Researcher: The target is a bacterial protein-tyrosine-phosphatase: MKKILFVCHGNICRSAMAEFIMKDLVKKEGMEDQFYIESAATSTEEIGNDIYPPAKQKLREKGVPFTRHYARQVTKKDYKLFDVILLMDANNQRNIKHIIPNNPDHKIHLLLDGKNIADPWYTDDFETAYQDILKGCQTWLDRLVWEK

The starting design is an antibody Fv: VH: QVQLQQSDAELVKPGASVKISCKASGYNFSGYYLHWAKQKPEQGLEWIGYINLYYDKTKYNEKFKGKATLTADKSSSTAYMQLNSLTSEDSAVYFCKRNGKDHWGQGTTLTVSS VL: DIQMTQSPASLSVSVGETVTITCRASENIDDELAWYQQKQGKSPQLLVYAASNLLDGVPSRFSGSGSGTQYSLKINSLQSEDFGSYYCQHNDYYPHTFGGGTRLEIK

Structure prediction before any mutation:
Amino acid sequence: MKKILFVCHGNICRSAMAEFIMKDLVKKEGMEDQFYIESAATSTEEIGNDIYPPAKQKLREKGVPFTRHYARQVTKKDYKLFDVILLMDANNQRNIKHIIPNNPDHKIHLLLDGKNIADPWYTDDFETAYQDILKGCQTWLDRLVWEK
Amino acid sequence: QVQLQQSDAELVKPGASVKISCKASGYNFSGYYLHWAKQKPEQGLEWIGYINLYYDKTKYNEKFKGKATLTADKSSSTAYMQLNSLTSEDSAVYFCKRNGKDHWGQGTTLTVSS
Amino acid sequence: DIQMTQSPASLSVSVGETVTITCRASENIDDELAWYQQKQGKSPQLLVYAASNLLDGVPSRFSGSGSGTQYSLKINSLQSEDFGSYYCQHNDYYPHTFGGGTRLEIK
């Protein structure tokens, strides 16, 4: 069982999209029972809220199934629970340290190595966010399945 | 093309109420938050609150609770802000705003004059 | 509520100069800070989000930086179209409060 946590600022756009995109990818590979996938926020701003409606629309457009989502903040317990924690951008990297100050097991990474995934809350560009998240999810799925 | 067209400038007396409109076009009106902000001359901007049209939720800055009421008419793609019990401190330019780079209304000037 | 202290309140500068505007939050805002430009008689426009992310179409002479409680907007090689007012705003939790603004004027 591999346990994956996606994290962004509010947990209604990027990390929520990543959760459902990865769930769809593992299901299509016949491996959904081998993965436990959640998402969370660095902030408390959107706690309890569902996927941002334009992000839902993008997921529908791409044929990605999703369910009712409840935004939540990341906790110290998440570091122990999850095998890998995947962040959307450098701001997430800095901000998660206020909650999880140390990364001794090297679990915390950017979803796209060396690149930020732009926040469509500000850019209004859900297509670019989708494509970047998909690329990162595919790369990490390949790594977690075929490496080690 | 996202457009937010606000109602015309208002000149009103103290104690009255006013309702400022914000008509949206070029996007799915019910799919986004719509925010309101106040700008006094030479004093900068204050966030008033938002309306979330998909879930019919509002959130207010505590400073504006009781002063401002946010509503919308989805059929006309128009949001409204009502300001009550007007005083000279309410004289300002008011903006509606959607999330995004440059999705602001043009502003509505309110002048409260005795 | 988080108080945003912006400085300077105004600046008189010439085209080609480099300008730095600062914004201090009353508590840590975790890089959740935006910068807006507002031309006289116009609505504000977003330049920078999350302290350092420049929106597409914003000239590269603009840059945002900072962390914790201290943030800056820098304008290198200032152009005539850059004069106007600048505001910071935090987006960490509601209410999203603004700084007092900086009026950037031609010398």
């Amino acid at each position: 069982m591999k346990k994956i946590l996606f994290v962004c600022h509010g947990n209604i756009c990027r990390s929520a999209m990543a959760e459902f995109i990865m769930k769809d990818l593992v299901k299509k590979e016949g491996m959904e029972d081998q993965f436990y996938i959640e998402s969370a926020a660095t902030s408390t701003e959107e706690i309890g809220n569902d996927i941002y409606p334009p992000a839902k629309q993008k997921l529908r457009e791409k044929g990605v199934p999703f369910t009712r989502h409840y935004a939540r903040q990341v906790t110290k317990k998440d570091y122990k629970l999850f095998d890998v924690i995947l962040l959307m951008d450098a701001n997430n990297q800095r901000n998660i340290k206020h909650i999880i100050p140390n990364n001794p097991d090297h679990k915390i990474h950017l979803l796209l190595d060396g690149k930020n995934i732009a926040d469509p809350w500000y850019t209004d560009d859900f297509e670019t966010a989708y494509q970047d998240i998909l690329k990162g999810c595919q790369t990490w799925l390949d790594r977690l399945v075929w490496e080690k | 093309q996202v457009q937010l067209q606000q109602s015309d400038a208002e000149l009103v007396k103290p104690g009255a109420s006013v309702k400022i409109s914000c008509k949206a076009s070029g996007y799915n009106f019910s799919g986004y938050y719509l925010h309101w902000a106040k700008q006094k001359p030479e004093q900068g901007l204050e966030w008033i609150g938002y309306i979330n049209l998909y879930y019919d939720k509002t959130k207010y800055n505590e400073k504006f609770k009781g002063k401002a009421t946010l509503t919308a008419d989805k059929s006309s793609s128009t949001a409204y802000m009502q300001l009550n019990s007007l005083t000279s401190e309410d004289s300002a330019v008011y903006f509606c705003k959607r999330n995004g780079k440059d999705h602001w209304g043009q502003g509505t000037t309110l002048t409260v004059s005795s | 509520d988080i108080q945003m202290t912006q400085s300077p309140a105004s600046l008189s500068v010439s085209v080609g100069e480099t300008v730095t505007i600062t914004c201090r939050a009353s508590e840590n805002i975790d890089d959740e800070l935006a910068w807006y430009q507002q031309k006289q008689g116009k609505s504000p426009q977003l330049l920078v989000y999350a302290a350092s992310n420049l929106l597409d179409g914003v000239p590269s002479r603009f840059s945002g930086s900072g962390s914790g409680t201290q943030y800056s907007l820098k304008i290198n090689s200032l152009q005539s179209e850059d004069f106007g007012s600048y505001y910071c705003q935090h987006n960490d939790y509601y209410p999203h409060t603004f700084g007092g603004g900086t009026r950037l004027e031609i010398k």

How does it sit?

Modeller: All structures and binding changes here are computed predictions, not measurements. Numbering is sequential along each chain; I mark binder residues heavy or light, and the rest are the target's.

Heavy-chain tyrosines cover the target's Tyr52, Pro53 and Pro54. Both chains meet the loop from Trp121 to Asp124, where heavy Arg98 forms a salt bridge. The light chain also reaches His9, Glu45 and the helix bearing Arg94, Asn95 and His98.

Researcher: Heavy Tyr55 hydrogen-bonds to Asp50 and Lys56, and light Tyr49 lies against Tyr122 and Thr123. Would heavy Tyr55Lys + light Tyr49Ser strengthen binding?

Modeller: No, predicted binding weakens sharply. No reliable pose emerges, but removing rings from two separate patches may cost too much packing.

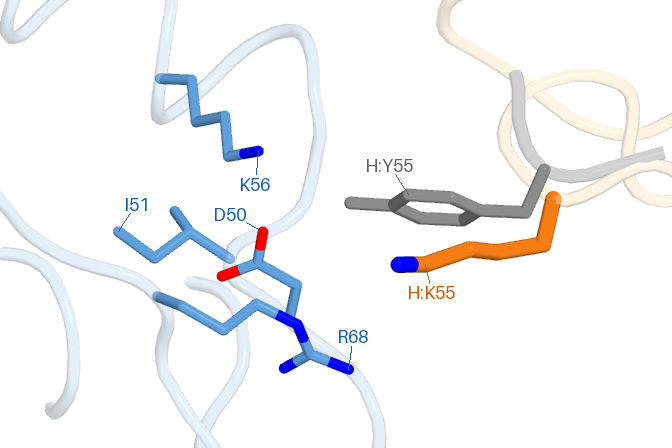
Heavy Tyr55Lys overlaid on the earlier pose near Asp50 and Lys56, with the old side chain gray, the new orange and target residues blue. Dashes in these pictures mark polar contacts in a single prediction; some don't hold up in repeat predictions, and the text doesn't count them.

Researcher: Light Asp31 forms a salt bridge with Arg94. Would dropping light Asp31Asn + light Tyr49Lys mean missing a better binder?

Modeller: No, modelled binding declines. The pose is uncertain, so I can only suspect the lost charge pair or the lost ring.

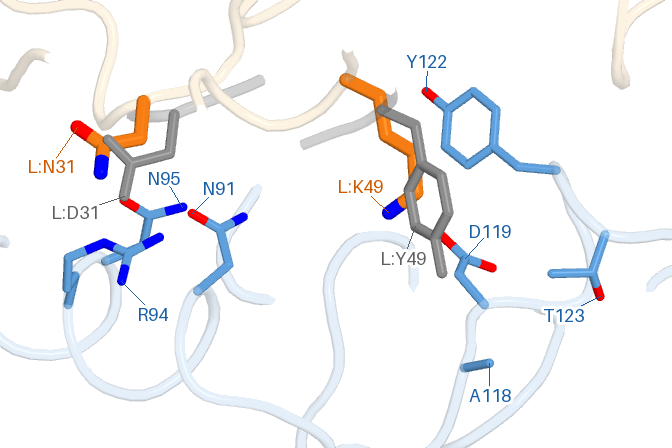
Light Tyr49Lys and light Asp31Asn with target Arg94, Tyr122 and Thr123.

Researcher: Heavy Tyr33 hydrogen-bonds to Glu46 and touches Tyr52 and Trp121; light Asp30 bonds to Asn95 and His98. Should heavy Tyr33Lys + light Asp30Asn keep, gain or lose binding?

Modeller: It is expected to lose binding. There is no dependable pose, though lysine may substitute poorly for a ring among aromatic neighbours.

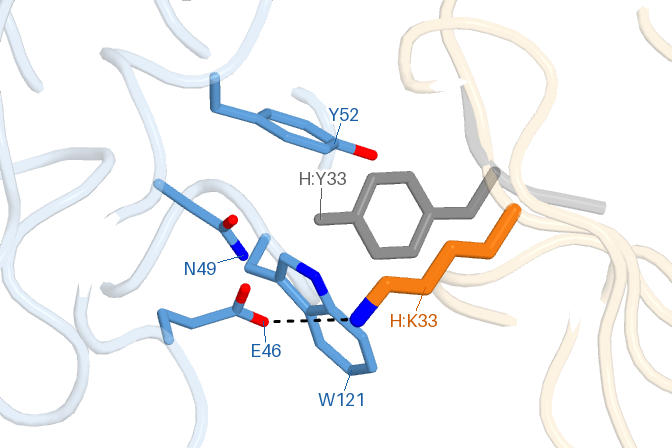
Heavy Tyr33Lys with target Glu46, Tyr52 and Trp121.

Researcher: Heavy Tyr54 rests on Pro53, and light Asn91 hydrogen-bonds to Tyr122. What's the verdict on heavy Tyr54Phe + light Asn91Leu?

Modeller: Favorable: much stronger predicted binding, making this the running best. Heavy Phe54 keeps the proline contact and light Leu91 packs against Tyr122, while light Tyr94 and light His96 let go of Glu45. Both mutated sites plausibly suit nonpolar groups, but their contributions can't be separated.

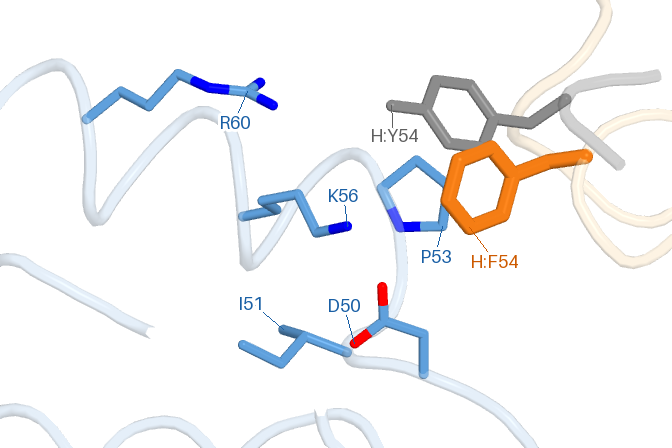
Heavy Tyr54Phe with target Pro53 and Lys56.

Researcher: In that design, heavy His103 in CDR-H3 hydrogen-bonds to Asp124, and light Asp31 still pairs with Arg94. Would adding heavy His103Leu + light Asp31Trp strengthen binding?

Modeller: No, computed binding falls steeply, with no trustworthy pose. Hydrophobic replacements probably leave both charged target residues less well partnered.

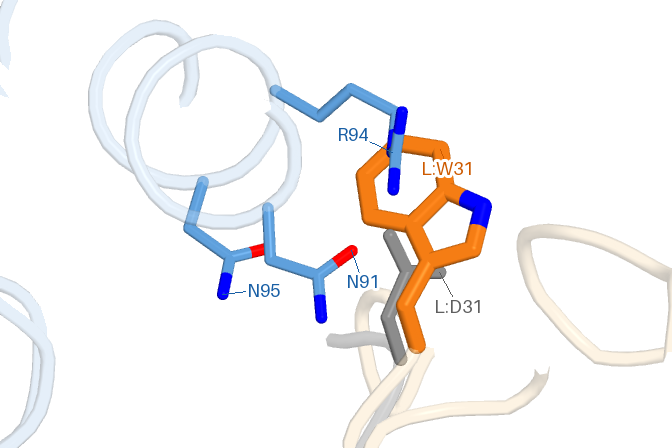
Light Asp31Trp with target Asn91, Arg94 and Asn95.

Researcher: Heavy Tyr55 now lies along Asn49, Asp50 and Tyr52, and light Asp92 sits near the similarly charged Glu45. Would I miss a better binder by skipping heavy Tyr55Arg + light Asp92Tyr?

Modeller: No, predicted binding drops. Heavy Arg55 bonds to Asn49 and the Asp50 backbone but not Tyr52, and light Tyr92 only grazes Glu45. Rearranged contacts around Tyr52 may outweigh any relief of repulsion.

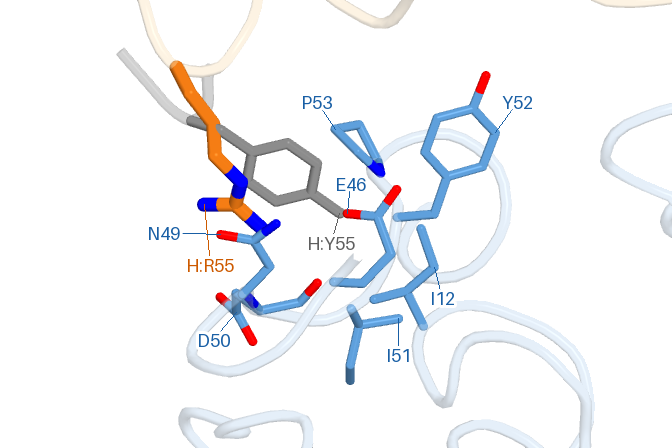
Heavy Tyr55Arg with target Asn49, Asp50 and Tyr52.

Researcher: Heavy Tyr55Thr + light Asp31Asn replaces that same tyrosine and Arg94's partner. Is binding expected to hold, rise or fall?

Modeller: It is expected to fall. Heavy Thr55 seems too short to maintain contact, and light Asn31 touches Arg94 without a salt bridge.

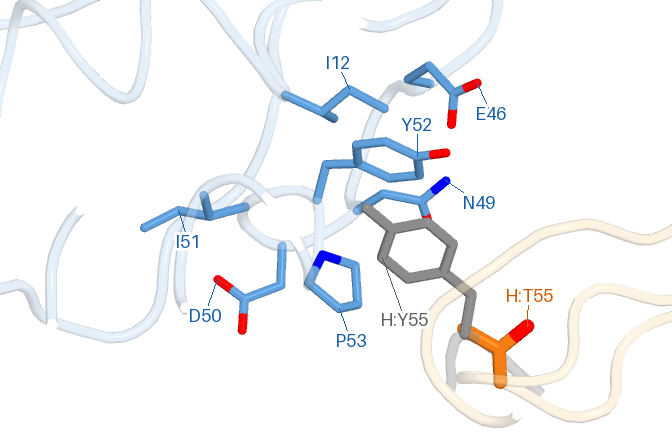
Heavy Tyr55Thr with target Asn49, Asp50 and Tyr52.

Researcher: Heavy Asn99 sits against Trp121, and heavy His103 bonds to Asp124. What's the verdict on heavy Asn99Trp + heavy His103Asn?

Modeller: Unfavorable: far weaker modelled binding. Heavy Trp99 reaches Trp121 and Tyr122, but heavy Asn103 loses Asp124, and heavy Lys101 loses its backbone bond to Tyr122. Added bulk apparently can't replace those hydrogen bonds.

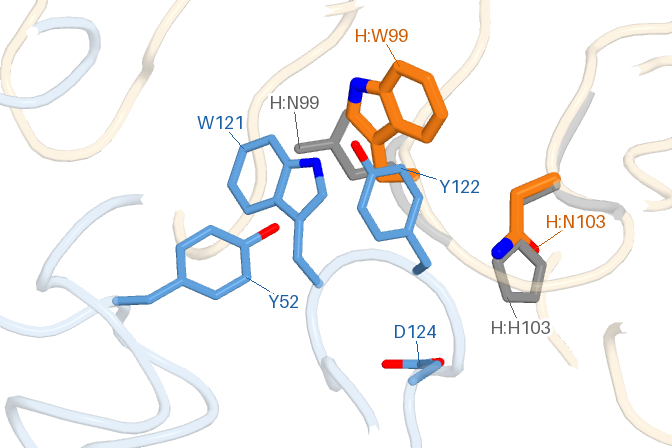
Heavy Asn99Trp and heavy His103Asn with target Trp121, Tyr122 and Asp124.

Researcher: Light Asn28 just brushes His98, while light Tyr49, a framework residue, contacts Asp119, Tyr122 and Thr123. Would light Asn28Trp + light Tyr49Val bind more strongly?

Modeller: No, far more weakly in the prediction, and its placement is unresolved. Every candidate replacing light Tyr49 has lost ground, suggesting the ring matters, though each carries a second mutation.

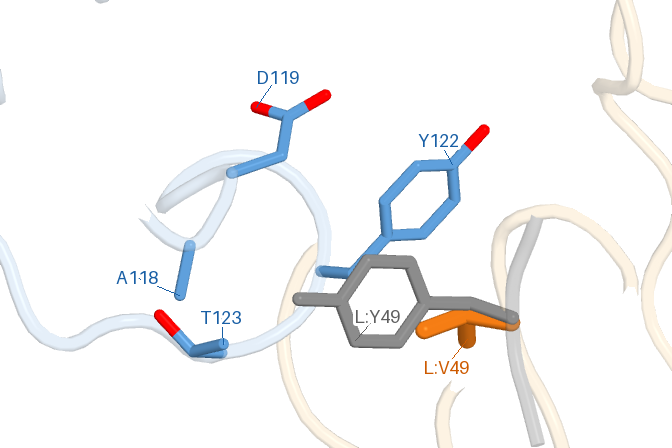
Light Tyr49Val with target Asp119, Tyr122 and Thr123.

Researcher: Heavy Gly100 skims Trp121, Tyr122 and Asp124. I'm tempted to drop heavy Gly100Asn + light Asp31Leu, which also replaces Arg94's partner. Would I miss an improvement?

Modeller: No, predicted binding declines greatly. Heavy Asn100 gains hydrogen bonds to Tyr52, Pro120 and Trp121, but heavy His103 loses Asp124 and light Tyr49 loses Asp119. Light Leu31 meets Arg94 without a complementary charge. Those losses probably outweigh the new bonds.

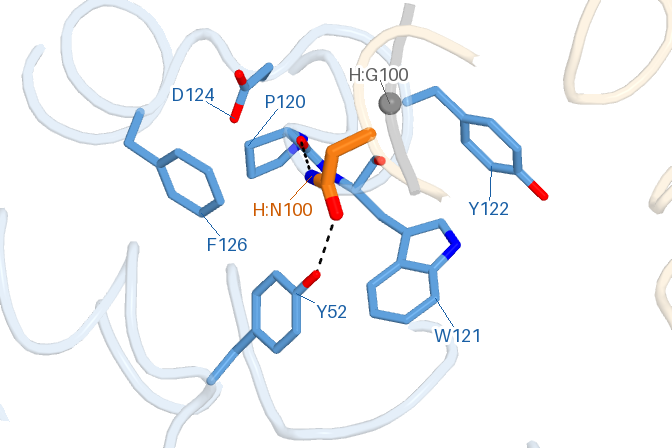
Heavy Gly100Asn with target Tyr52, Pro120 and Trp121.

Researcher: Heavy Tyr55Arg + light Asp92Ser revisits the tyrosine beside Asp50 and the acid near Glu45. Should it keep, gain or lose binding?

Modeller: It is predicted to lose binding. Heavy Arg55 again bonds to Asn49 and Asp50 but not Tyr52, and light Ser92 hardly reaches Glu45. Alongside this arginine, neither a large nor a small neutral replacement for the acid pays off.

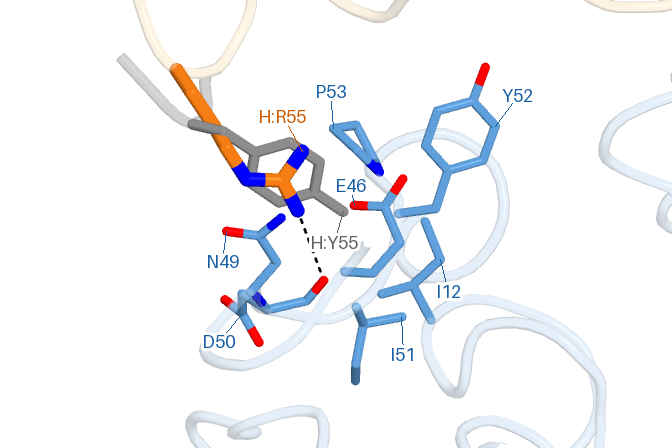
Heavy Tyr55Arg with target Glu46, Asn49, Asp50 and Tyr52.

Researcher: Light Asp30 bonds to Asn95 and His98, and light Leu55 touches Thr123. What's the verdict on light Asp30Leu + light Leu55Phe?

Modeller: Unfavorable: much weaker computed binding. Light Leu30 keeps the backbone bond to Asn95 and reaches Ser43, but light Phe55 has no stable contact. The binder shifts and heavy His103 loses Asp124, perhaps because a new side chain fits poorly.

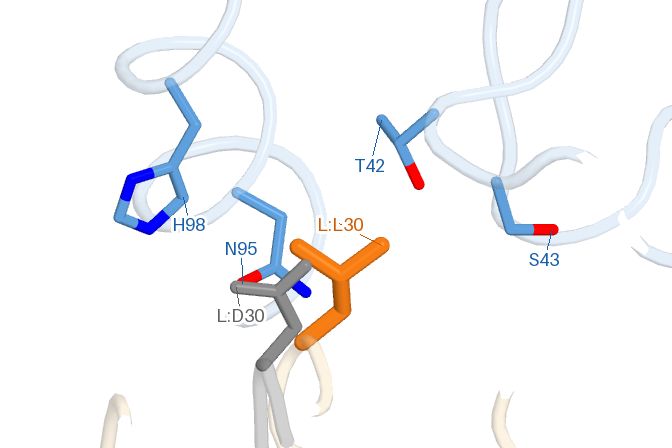
Light Asp30Leu with target Ser43, Asn95 and His98.

Researcher: Heavy Tyr33 bonds to Glu46 and Asn49 while touching Tyr52 and Trp121. Would heavy Tyr33His + light Leu55Val, which also shortens Thr123's neighbour, strengthen binding?

Modeller: No, modelled binding weakens severely, leaving no credible pose. The smaller side chains may fall short of their partners.

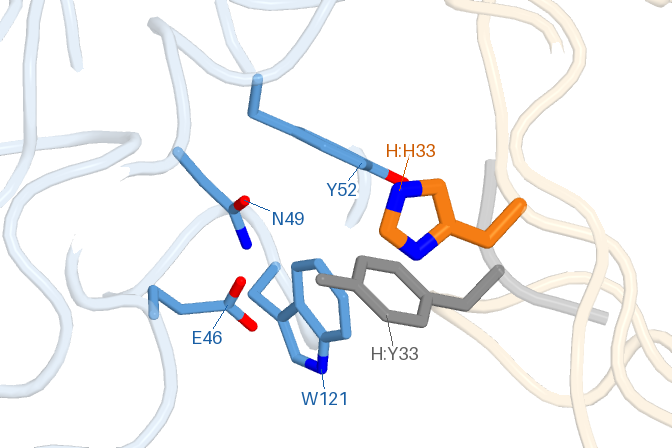
Heavy Tyr33His with target Glu46, Asn49, Tyr52 and Trp121.

Researcher: Heavy Tyr32 covers Tyr52 and Pro54, and heavy Lys101 pairs backbones with Tyr122. Would omitting heavy Tyr32Arg + heavy Lys101Phe cost me a better binder?

Modeller: No, predicted binding decreases. Heavy Arg32 adds a salt bridge to Asp124 and heavy Phe101 touches Thr123, but the backbone pairing goes, as do the bonds from heavy His103 and light Tyr49. That looks like a poor exchange.

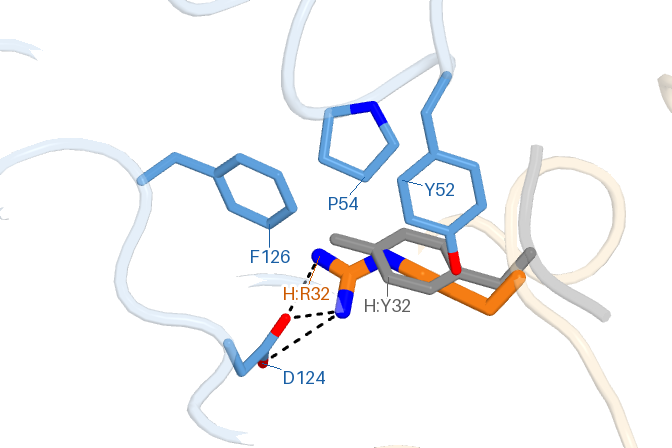
Heavy Tyr32Arg with target Tyr52, Pro54 and Asp124.

Researcher: Heavy Gly31 in CDR-H1 scarcely contacts Tyr52, Pro53 and Pro54, and heavy Tyr55 holds the Asp50 and Tyr52 backbones. Should heavy Gly31Trp + heavy Tyr55Arg keep, gain or lose binding?

Modeller: It is expected to gain, and becomes the running best. Heavy Trp31 spreads over Pro53, Pro54 and Gln57, while heavy Arg55 repeats its earlier contacts. Prolines pack well against aromatic faces, so the tryptophan is a plausible contributor, but no candidate isolates it.

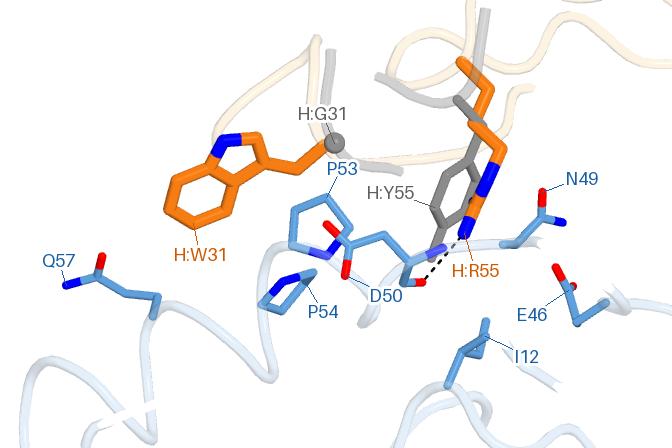
Heavy Tyr55Arg and heavy Gly31Trp with target Asn49, Asp50, Pro53, Pro54 and Gln57.

Researcher: In that design's CDR-L1, light Asp30 still bonds to Asn95 and His98, and light Glu32 bonds to His9 close to Glu45. What's the verdict on light Asp30Phe + light Glu32Met?

Modeller: Favorable: stronger predicted binding, so both carry forward. Light Phe30 keeps the backbone bond and lies against Asn95 and His98, and light Met32 rests on His9, though light Leu55 leaves Thr123. Ring packing, less repulsion from Glu45, or both could explain the gain.

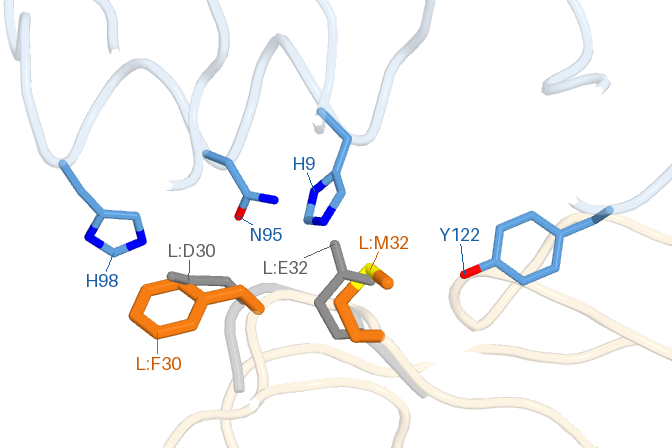
Light Asp30Phe and light Glu32Met with target His9, Asn95 and His98.

Researcher: Which design is best overall?

Modeller: That one, predicted to bind far better than the start. It carries heavy Gly31Trp + heavy Tyr54Phe + heavy Tyr55Arg + light Asp30Phe + light Glu32Met + light Asn91Leu: VH: QVQLQQSDAELVKPGASVKISCKASGYNFSWYYLHWAKQKPEQGLEWIGYINLFRDKTKYNEKFKGKATLTADKSSSTAYMQLNSLTSEDSAVYFCKRNGKDHWGQGTTLTVSS VL: DIQMTQSPASLSVSVGETVTITCRASENIFDMLAWYQQKQGKSPQLLVYAASNLLDGVPSRFSGSGSGTQYSLKINSLQSEDFGSYYCQHLDYYPHTFGGGTRLEIK

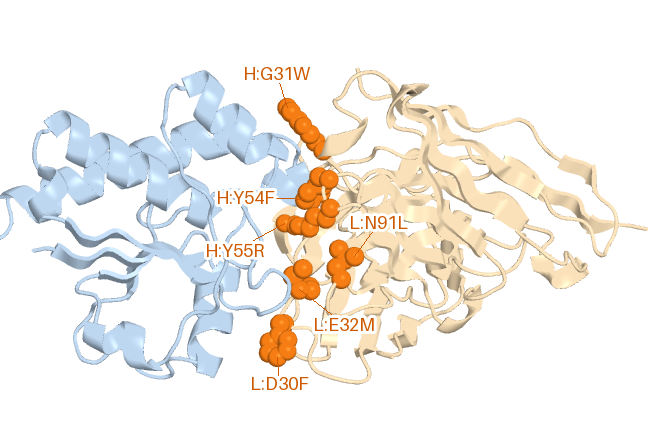
The final complex, with the target pale blue, the binder pale orange and side chains that differ from the start as orange spheres.

Researcher: What does this target want from a binder?

Modeller: The mutations come in pairs, so single-position preferences are inferences. The predictions favor aromatics at heavy 31, 32 and 54 over Tyr52, Pro53 and Pro54. Around Trp121 and Tyr122, they favor heavy Tyr33, light Tyr49 and a nonpolar light Leu91. A ring at light 30 suits Asn95 and His98, and an uncharged light Met32 suits His9 beside Glu45.

They also favor keeping polar partners for the target's charges: light Asp31 for Arg94, and heavy Arg98 and heavy His103 for Asp124. Heavy Arg55 pairs with Glu46 in the final model, though its own benefit is unproven.

They disfavor candidates that replace heavy Tyr33 or light Tyr49, neutralize light Asp31, resize light Leu55, or add bulk at heavy 99 to 101, where new contacts come with the loss of existing hydrogen bonds.